Antibody design against a polymerase beta nucleotidyltransferase domain

The target was a polymerase beta nucleotidyltransferase domain-containing protein from Acidobacteriota, or possibly one domain of it. The site was a largely hydrophobic helical stretch near its C terminus, together with neighboring loops and strands. All structures and binding effects described here were computed, and none has been checked by experiment.

Target sequence: MKMATGFIDKDAVLAARNLLRSMGATQVFIFGSAAKGRLRPDSDVDMAATGLPSQVYFSAVSKASDLLGRPVDLVDLDEPTPLVGYLLASGELVRVE

The starting antibody Fv, numbered sequentially along each chain: VH: QVQLVQSGAEVKKPGSSVKVSCKASGGIISAFLISWVRQAPGQGLEWMGWINLLADMTNYAQKFQGRVIITADESSNTAYMELNSLKSEDTAVYYCAKLFLDDDDDDDDVDDDDYEIWGQGTMVTVSS VL: DIVLTQTPLSLPVSLGDQASISCRSSQSVVDYYGLGALHWYLQKPGQSPKLLIYKVSNRASGVPDRFSGSGSGTDFTLKISRVEAEDLGVYFCSQLDYGLRLTFGAGTKLELK

This is the structural model for those sequences.
């Protein structure tokens, strides 16, 4: 039974997305277990964004975590890291709408 | 199975523009990163750029920066590559492709992301 | 910017020969789900390129076991143990960097003597 592992509060995710956009993000996504409906109660939420200025990154992570009530791992899609390349090419990103 | 079907061959004059289309079937264009590659007659493969429509991101090879515009339209499920200010050296076959990535997440995924898919190619000839 | 240097550029063979193609990368590669790793393509006359070997040594679906890839660091090799007529064409090595920029070698034409 995998019931409870998939649920994330949609209103909280939308609030986190709106926060990130107010701080400069142009697109906001989730990926990983949250996007697949497999989020455990103690898991971090994997998020990604385009357009977020690097100088607000720490504050953005902190505030988004507060809104979700759990730690957020926020990936900057504008950086050419291996994880970013994988996320952009793999189809794992789900836009927060 | 996903397929990429490209528009037909074109003959163009120097200084004009060409817009090649790449329509996806059996999948949704915004689910992929679409790469564009060209091959001049008797020559090798040359990467031009890519689009990820979902992230609204593009990247262009430096050689084509300022002359190439890559777009996509989710409603028609089609990616486009426009090359401006054409020169005779732009004569080539133009390909769109969805590249293979080794996805080690084996959750419920169908393996269509494990397949590399190339369009059939579009010959663009630039001559006076 | 990565540069891939293939040798030889032309490889004349007889059917049944063993063939060996080298690719040297200007930068050492680090694999992350295929990113940074070296791949091989075959392009037969009049066709689009087809993925042959991914991540140095893994055969793509449907590729016969007479094809093998090897190498590490900057030096990579594609081998064909017994060339068949369907293997004729141009072989490209390629590398997809973390920015998803695709680099190709110049190609090696495998052709009959």
């Amino acid at each position: 039974m995998k019931m409870a592992t998939g649920f994330i509060d949609k209103d909280a995710v939308l609030a986190a997305r709106n926060l990130l956009r107010s701080m400069g993000a142009t697109q906001v996504f989730i990926f990983g277990s949250a996007a697949k409906g497999r989020l455990r109660p103690d898991s971090d939420v994997d998020m990604a964004a385009t357009g977020l200025p690097s100088q607000v990154y720490f504050s953005a992570v902190s505030k988004a975590s507060d809104l979700l009530g759990r730690p957020v791992d926020l990936v900057d899609l504008d950086e050419p890291t291996p994880l970013v390349g994988y996320l952009l090419a793999s189809g794992e990103l789900v836009r927060v709408e | 199975q996903v397929q990429l079907v490209q528009s037909g061959a074109e003959v163009k004059k120097p200084g004009s523009s060409v817009k090649v289309s790449c329509k996806a079937s059996g999948g949704i264009i915004s689910a992929f990163l679409i790469s564009w590659v060209r091959q001049a007659p008797g020559q090798g493969l040359e990467w031009m750029g890519w689009i990820n429509l979902l992230a609204d991101m593009t990247n262009y090879a430096q050689k084509f920066q300022g002359r190439v515009i890559i777009t996509a339209d989710e409603s028609s499920n089609t990616a486009y590559m426009e090359l401006n200010s054409l020169k005779s050296e732009d004569t080539a076959v133009y390909y769109c492709a969805k590249l293979f990535l080794d996805d080690d997440d084996d959750d419920d995924d169908v393996d269509d992301d494990d397949y590399e898919i190339w369009g059939q190619g579009t010959m663009v000839t630039v001559s006076s | 910017d990565i540069v891939l240097t293939q040798t030889p550029l032309s490889l004349p063979v007889s059917l049944g020969d063993q063939a060996s193609i080298s690719c040297r990368s200007s930068q050492s590669v680090v694999d992350y789900y295929g990113l940074g790793a070296l791949h091989w393509y075959l392009q037969k006359p009049g066709q689009s390129p087809k993925l042959l070997i991914y991540k140095v040594s893994n055969r793509a679906s449907g590729v016969p076991d007479r094809f093998s890839g090897s190498g590490s660091g900057t030096d990579f090799t594609l081998k064909i143990s017994r060339v068949e007529a369907e293997d004729l064409g141009v072989y490209f090595c390629s590398q997809l960097d973390y920015g998803l920029r695709l680099t190709f070698g110049a190609g090696t034409k495998l052709e009959l003597k």

Binder residues are marked VH or VL throughout, and unmarked residues belong to the target. At the outset, VL Tyr32, VL Tyr33, VL Leu35, VL Tyr98 and VL Leu100 covered the surface from Thr81 to Ala89. VH Leu33, VH Asn52, VH Met57 and VH Leu101 gathered around Leu88 and Ala89, while VH Leu54 lay against Phe29, Leu93 and Arg95. Each candidate was built on the incumbent, the best design up to that point, and compared with it.

When introduced into this binder, VH N52Q + VL R101I improved predicted binding. In CDR-H2, VH Gln52 kept the asparagine's hydrogen bond to the Leu88 backbone, and its longer side chain also packed against that leucine. VL position 101 made no steady contact as either residue. The extra packing was a plausible cause, though neither change was tried alone. This candidate became the incumbent.

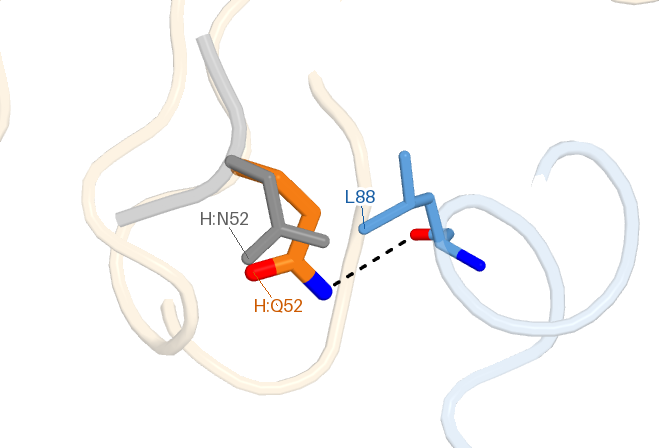
VH N52Q beside Leu88, with the old side chain in gray, the new one in orange and target residues in blue. Here and below, any dashes link polar atoms that lie close in one sampled model; the text counts only contacts that most of the models share.

The VH Q52K + VH L54W + VH A55F + VL Y33A changes seemed to hurt badly in the model, and were dropped. VH Lys52 hydrogen-bonded to the backbone of Leu88 and Ser90, VH Phe55 filled out against a patch including Phe29, Leu77 and Leu93, and VL Ala33 still touched Tyr86. VH Trp54, however, lost the leucine's contact with Leu93 and its backbone hydrogen bond to Arg95. Adjacent large aromatics may have crowded CDR-H2.

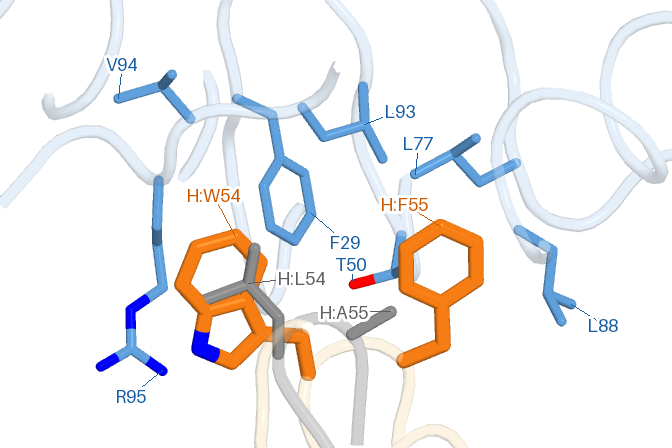
VH A55F and VH L54W among Phe29, Thr50, Leu77, Leu88, Leu93, Val94 and Arg95.

The VH D105N + VL L35P variant was predicted to engage the target far less strongly than the incumbent did. VH position 105 had no steady contact before or after. In CDR-L1, VL Leu35 had rested on Gly85 and Tyr86, whereas proline only grazed Pro82 and Tyr86. VH Leu101 also lost Tyr86 and Ser90, and VL Tyr32 lost Pro82. Proline probably both removed packing and constrained the loop. The incumbent stayed.

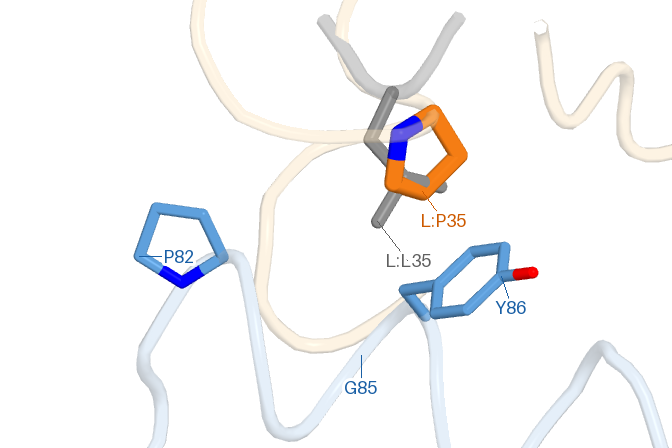
VL L35P near Pro82, Gly85 and Tyr86.

The takeaway for VH A31K + VH L101V was that modeled binding improved, and both changes were carried forward. In CDR-H3, VH Val101 met Tyr86, Ala89 and Ser90 just as leucine had, and VH Lys31 only brushed Gly91, like the alanine before it. The contacts did not explain the gain.

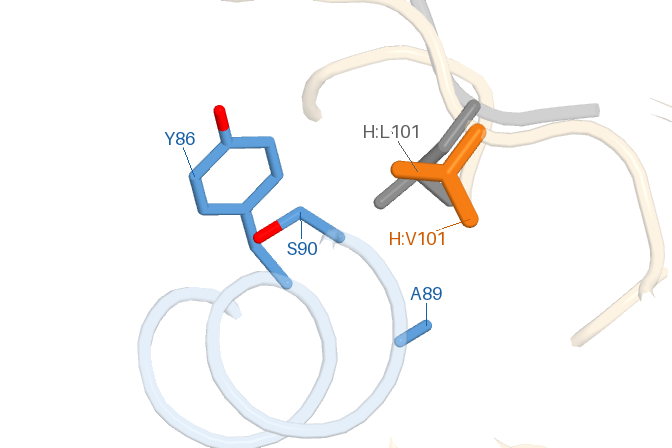
VH L101V beside Tyr86, Ala89 and Ser90.

Under VL L35F + VL Y98R, predicted affinity hardly moved, so the incumbent remained. VL Phe35 kept Gly85 and Tyr86 and added Pro82, while VL Arg98 in CDR-L3 kept Pro82 and added Thr81. VH Asp103 gained a hydrogen bond to Tyr86, but VL Tyr32 came away from Pro82, Leu83 and Tyr86. Gains and losses may have canceled.

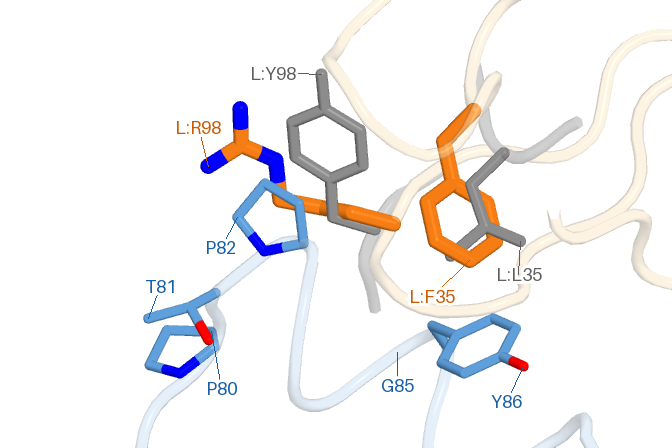
VL L35F and VL Y98R with Pro80, Thr81, Pro82, Gly85 and Tyr86.

With VH L33Y + VH L54N + VL L35E + VL Y98S, computed binding came out far weaker than for the incumbent. VH Tyr33 kept Ala89 but lost Leu88, VL Glu35 lost its hold on Gly85 and Tyr86, and VL Ser98 still reached Pro82. VH Asn54 traded packing on Leu93 and Arg95 for additional hydrogen bonds to them. These apparently could not repay the lost hydrophobic contact, and the candidate was discarded.

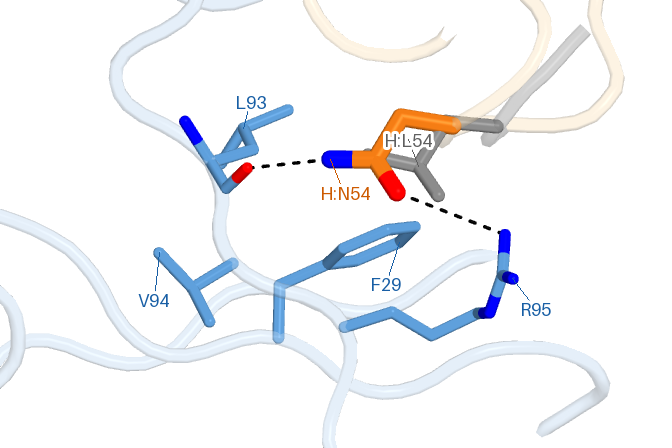
VH L54N with Phe29, Leu93, Val94 and Arg95.

Introducing VH L33S + VH A55L severely impaired predicted binding, and neither was kept. In CDR-H1, VH Ser33 gave up packing on Leu88 and Ala89, leaving a main-chain hydrogen bond to Leu88. VH Leu55 packed against Phe29, Leu77 and Leu88, where alanine had scarcely reached. VH Asp103 also drew close to the like-charged Glu92. Again, filling the space at VH position 55 came with a loss, though it was not isolated as the cause.

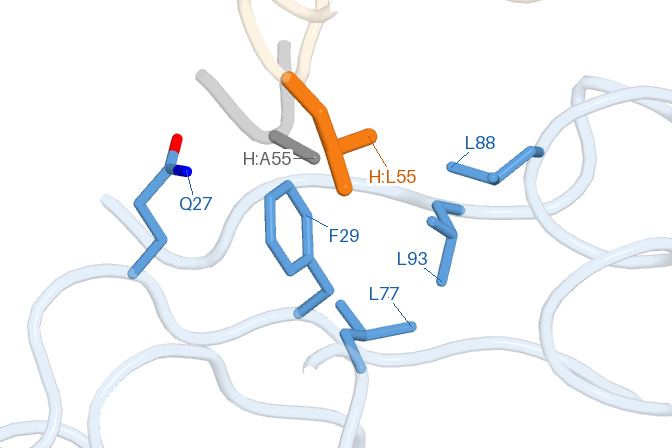
VH A55L among Gln27, Phe29, Leu77, Leu88 and Leu93.

The VH W50I + VH V101F + VL Y33H + VL Y98D changes appeared very damaging in the prediction and were rejected. No reliable binding arrangement emerged, so new contacts could not be read. VH Trp50 had only skimmed Leu88, but VH Val101 and VL Tyr33 had both packed on Tyr86, and VL Tyr98 on Pro82. Excess bulk against the helix or a charge beside the proline could have contributed.

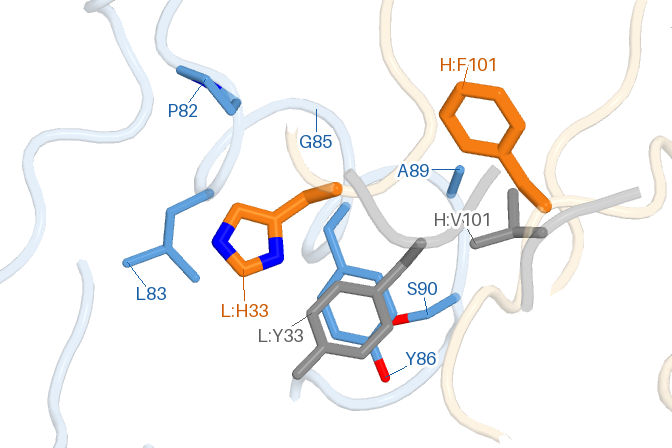
VH V101F and VL Y33H laid onto the earlier design's pose, with Pro82, Leu83, Gly85, Tyr86, Ala89 and Ser90.

The VH L33W + VL Y33A variant bound less strongly than the incumbent in the model and was set aside. Like tyrosine earlier, VH Trp33 kept Ala89 but lost Leu88, suggesting that a large ring fitted poorly there. VL Ala33 still touched Tyr86, presumably with less surface than tyrosine had offered. A new contact between VH Asp108 and Lys36 did not compensate.

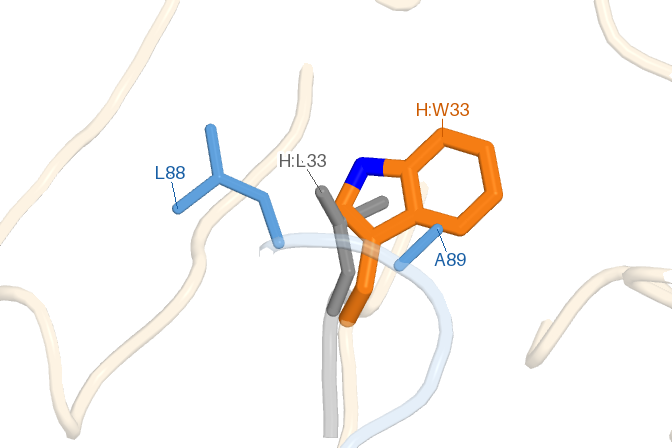
VH L33W beside Leu88 and Ala89.

For VL L35F + VL L100Y, the takeaway was that predicted binding deteriorated, leaving the incumbent in place. VL Phe35 again added Pro82, and VL Tyr100 covered Gly85 and Ala89 as leucine had. VL Tyr32 lost Leu83 and Tyr86, while VL Tyr33 gained Pro82 and Leu83. Because VL Phe35 had appeared in a neutral candidate, suspicion fell on VL Tyr100, or on crowding between the rings over Gly85.

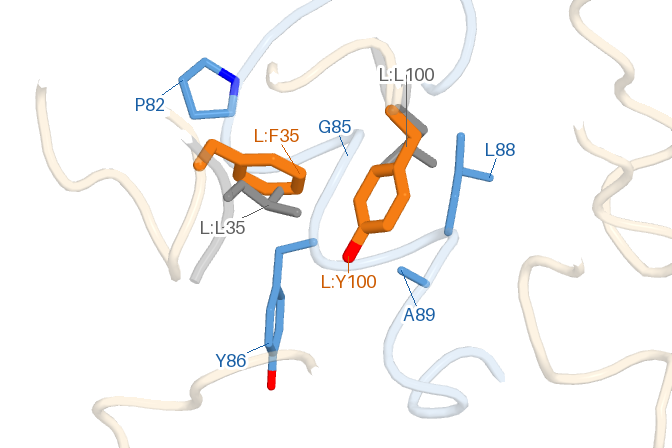
VL L35F and VL L100Y with Pro82, Gly85, Tyr86, Leu88 and Ala89.

Under VH L53H + VH F100V + VH V101A + VL G99I, computed affinity moved upward, giving a new incumbent. VH Ala101 lost Ser90 but kept Tyr86 and Ala89, and formed a backbone-to-backbone hydrogen bond with Ala89, perhaps because its small side chain allowed a closer approach. VL Ile99 packed on Pro80, where glycine had made no steady contact, and VL Tyr98 joined it. VH His53 lost a faint contact with Arg95, and VH Val100 just grazed Ala89. VL Tyr33 spread onto Pro82 and Leu83 as VL Tyr32 left Leu83 and Tyr86. No single change could be credited.

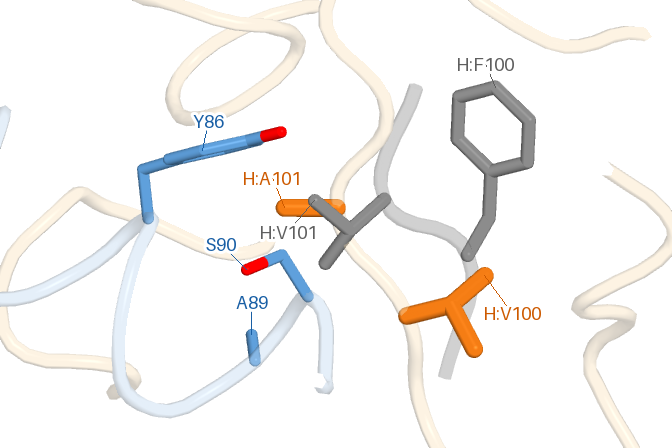
VH V101A and VH F100V near Tyr86, Ala89 and Ser90.

With VH L33P + VH L99V, predicted binding came out about equal to the incumbent's, and the pair was not adopted. VH Leu33 by then packed only on Ala89, whereas proline reached Leu88 too. VH position 99 stayed marginal to Ala89. VH Phe32 gained contacts from Ala89 to Gly91, while VL Leu100 lost Leu88. A compact nonpolar ring thus seemed acceptable at VH position 33.

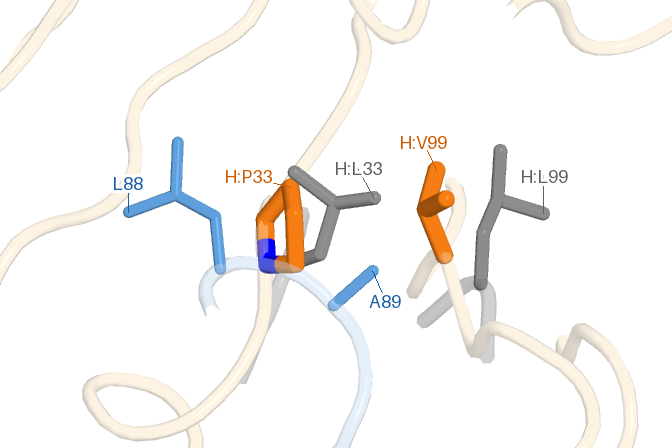
VH L33P and VH L99V beside Leu88 and Ala89.

When introduced together, VH Q52S + VH A101V impaired modeled binding, so the incumbent held. VH Ser52 lost glutamine's hydrogen bond and most of its contact with Leu88. VH Val101 still packed on Tyr86 and Ala89 but lacked the backbone bond to Ala89. Each change removed a link to the target's main chain, and either could have mattered.

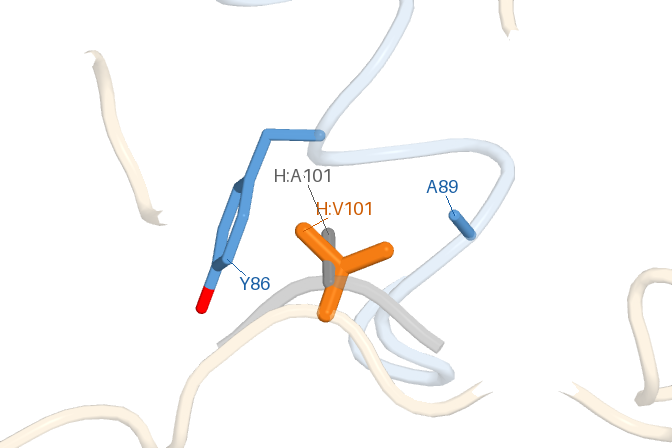
VH A101V beside Tyr86 and Ala89.

The VH D103H + VH V110I changes seemed to do little to predicted binding and were not retained. VH His103 lost the aspartate's packing on Tyr86, and VH Ile110 lost a slight contact with Arg38. These CDR-H3 contacts were probably peripheral.

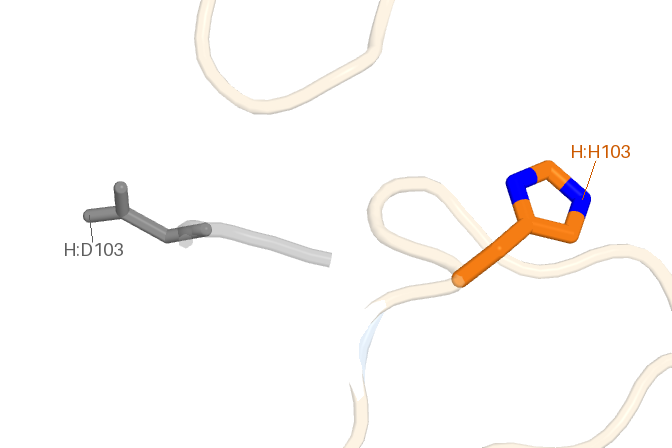
VH D103H, with the old binder laid onto the new pose and no target residue close enough to be drawn.

The VH W50V + VH M57W + VH D108E + VH V110D variant was expected to engage the target less strongly than the incumbent, which stayed. VH Trp57 packed on Leu88 as methionine had. VH Val50 lost a light touch on Leu88, and VH Glu108 and VH Asp110 lost similar ones on Arg38. Notably, the unchanged VH Gln52 lost its hydrogen bond to Leu88, so reshaping its neighbors may have displaced it.

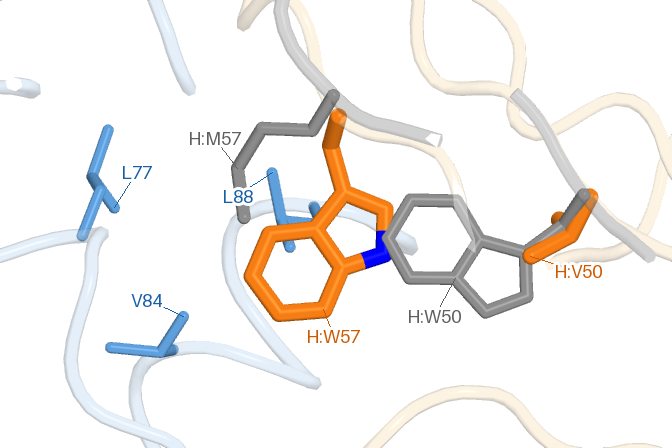
VH M57W and VH W50V near Leu77, Val84 and Leu88.

The takeaway for VH L33A + VH D103Y + VL L35V + VL L100N was a sharp deterioration in predicted binding, and the candidate was rejected. VH Ala33 kept Ala89 and gained a main-chain bond to Leu88, and VH Tyr103 extended from Tyr86 onto Pro82 and Leu83. But VL Val35 left Gly85 and Tyr86 for Pro82, and VL Asn100 exchanged packing on Gly85 and Leu88 for a hydrogen bond to the Gly85 backbone. The binder shifted, with VH Ala101 losing Ala89 and VH Leu54 losing Leu93. The replaced leucines had probably helped to seat it.

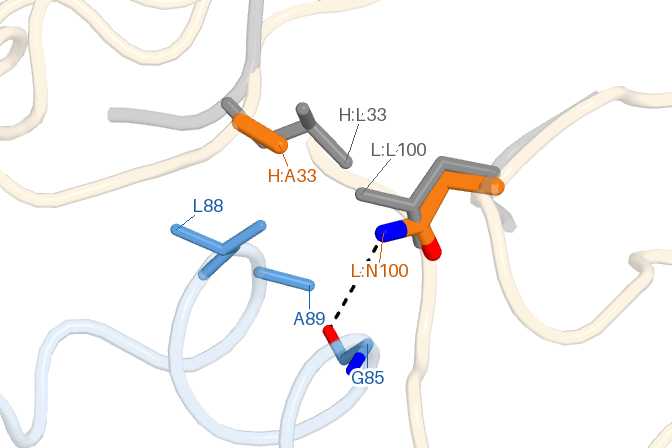
VL L100N and VH L33A with Gly85, Leu88 and Ala89.

The best design overall therefore carried VH A31K + VH N52Q + VH L53H + VH F100V + VH L101A + VL G99I + VL R101I. It was predicted to bind far better than the starting antibody, with a confidently modeled interface that also included a salt bridge from VH Asp109 to Lys36.

Its sequence: VH: QVQLVQSGAEVKKPGSSVKVSCKASGGIISKFLISWVRQAPGQGLEWMGWIQHLADMTNYAQKFQGRVIITADESSNTAYMELNSLKSEDTAVYYCAKLVADDDDDDDDVDDDDYEIWGQGTMVTVSS VL: DIVLTQTPLSLPVSLGDQASISCRSSQSVVDYYGLGALHWYLQKPGQSPKLLIYKVSNRASGVPDRFSGSGSGTDFTLKISRVEAEDLGVYFCSQLDYILILTFGAGTKLELK

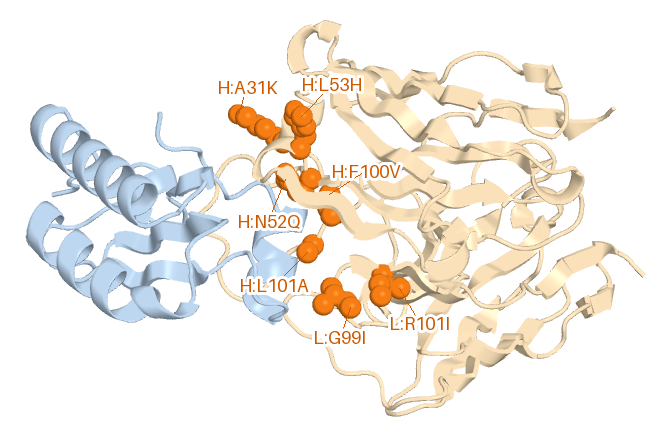
The whole final complex, with the target in pale blue, the binder in pale orange and side chains that differ from the start as orange spheres.

Although changes always came in groups, the predictions favored a consistent picture: moderately sized hydrophobic side chains over the helix, secured by hydrogen bonds to the target's backbone. They favored leucine at VL positions 35 and 100 over Gly85, with phenylalanine possibly tolerated at 35, and leucine or proline at VH position 33 against Ala89. VH Gln52 bonding to Leu88, a small VH Ala101 bonding to Ala89, and VH Leu54 against Phe29, Leu93 and Arg95 held the rest of the site. The favored design also had VL Tyr33 across Pro82, Leu83 and Tyr86, and VL Tyr98 and VL Ile99 at Pro80.

The predictions argued against polar replacements for those leucines, proline or valine at VL position 35, large aromatics at VH positions 33, 54 and 101 or VL position 100, and added bulk at VH position 55. New contacts or hydrogen bonds were of little predicted value when they came at the expense of the snug packing along the helix.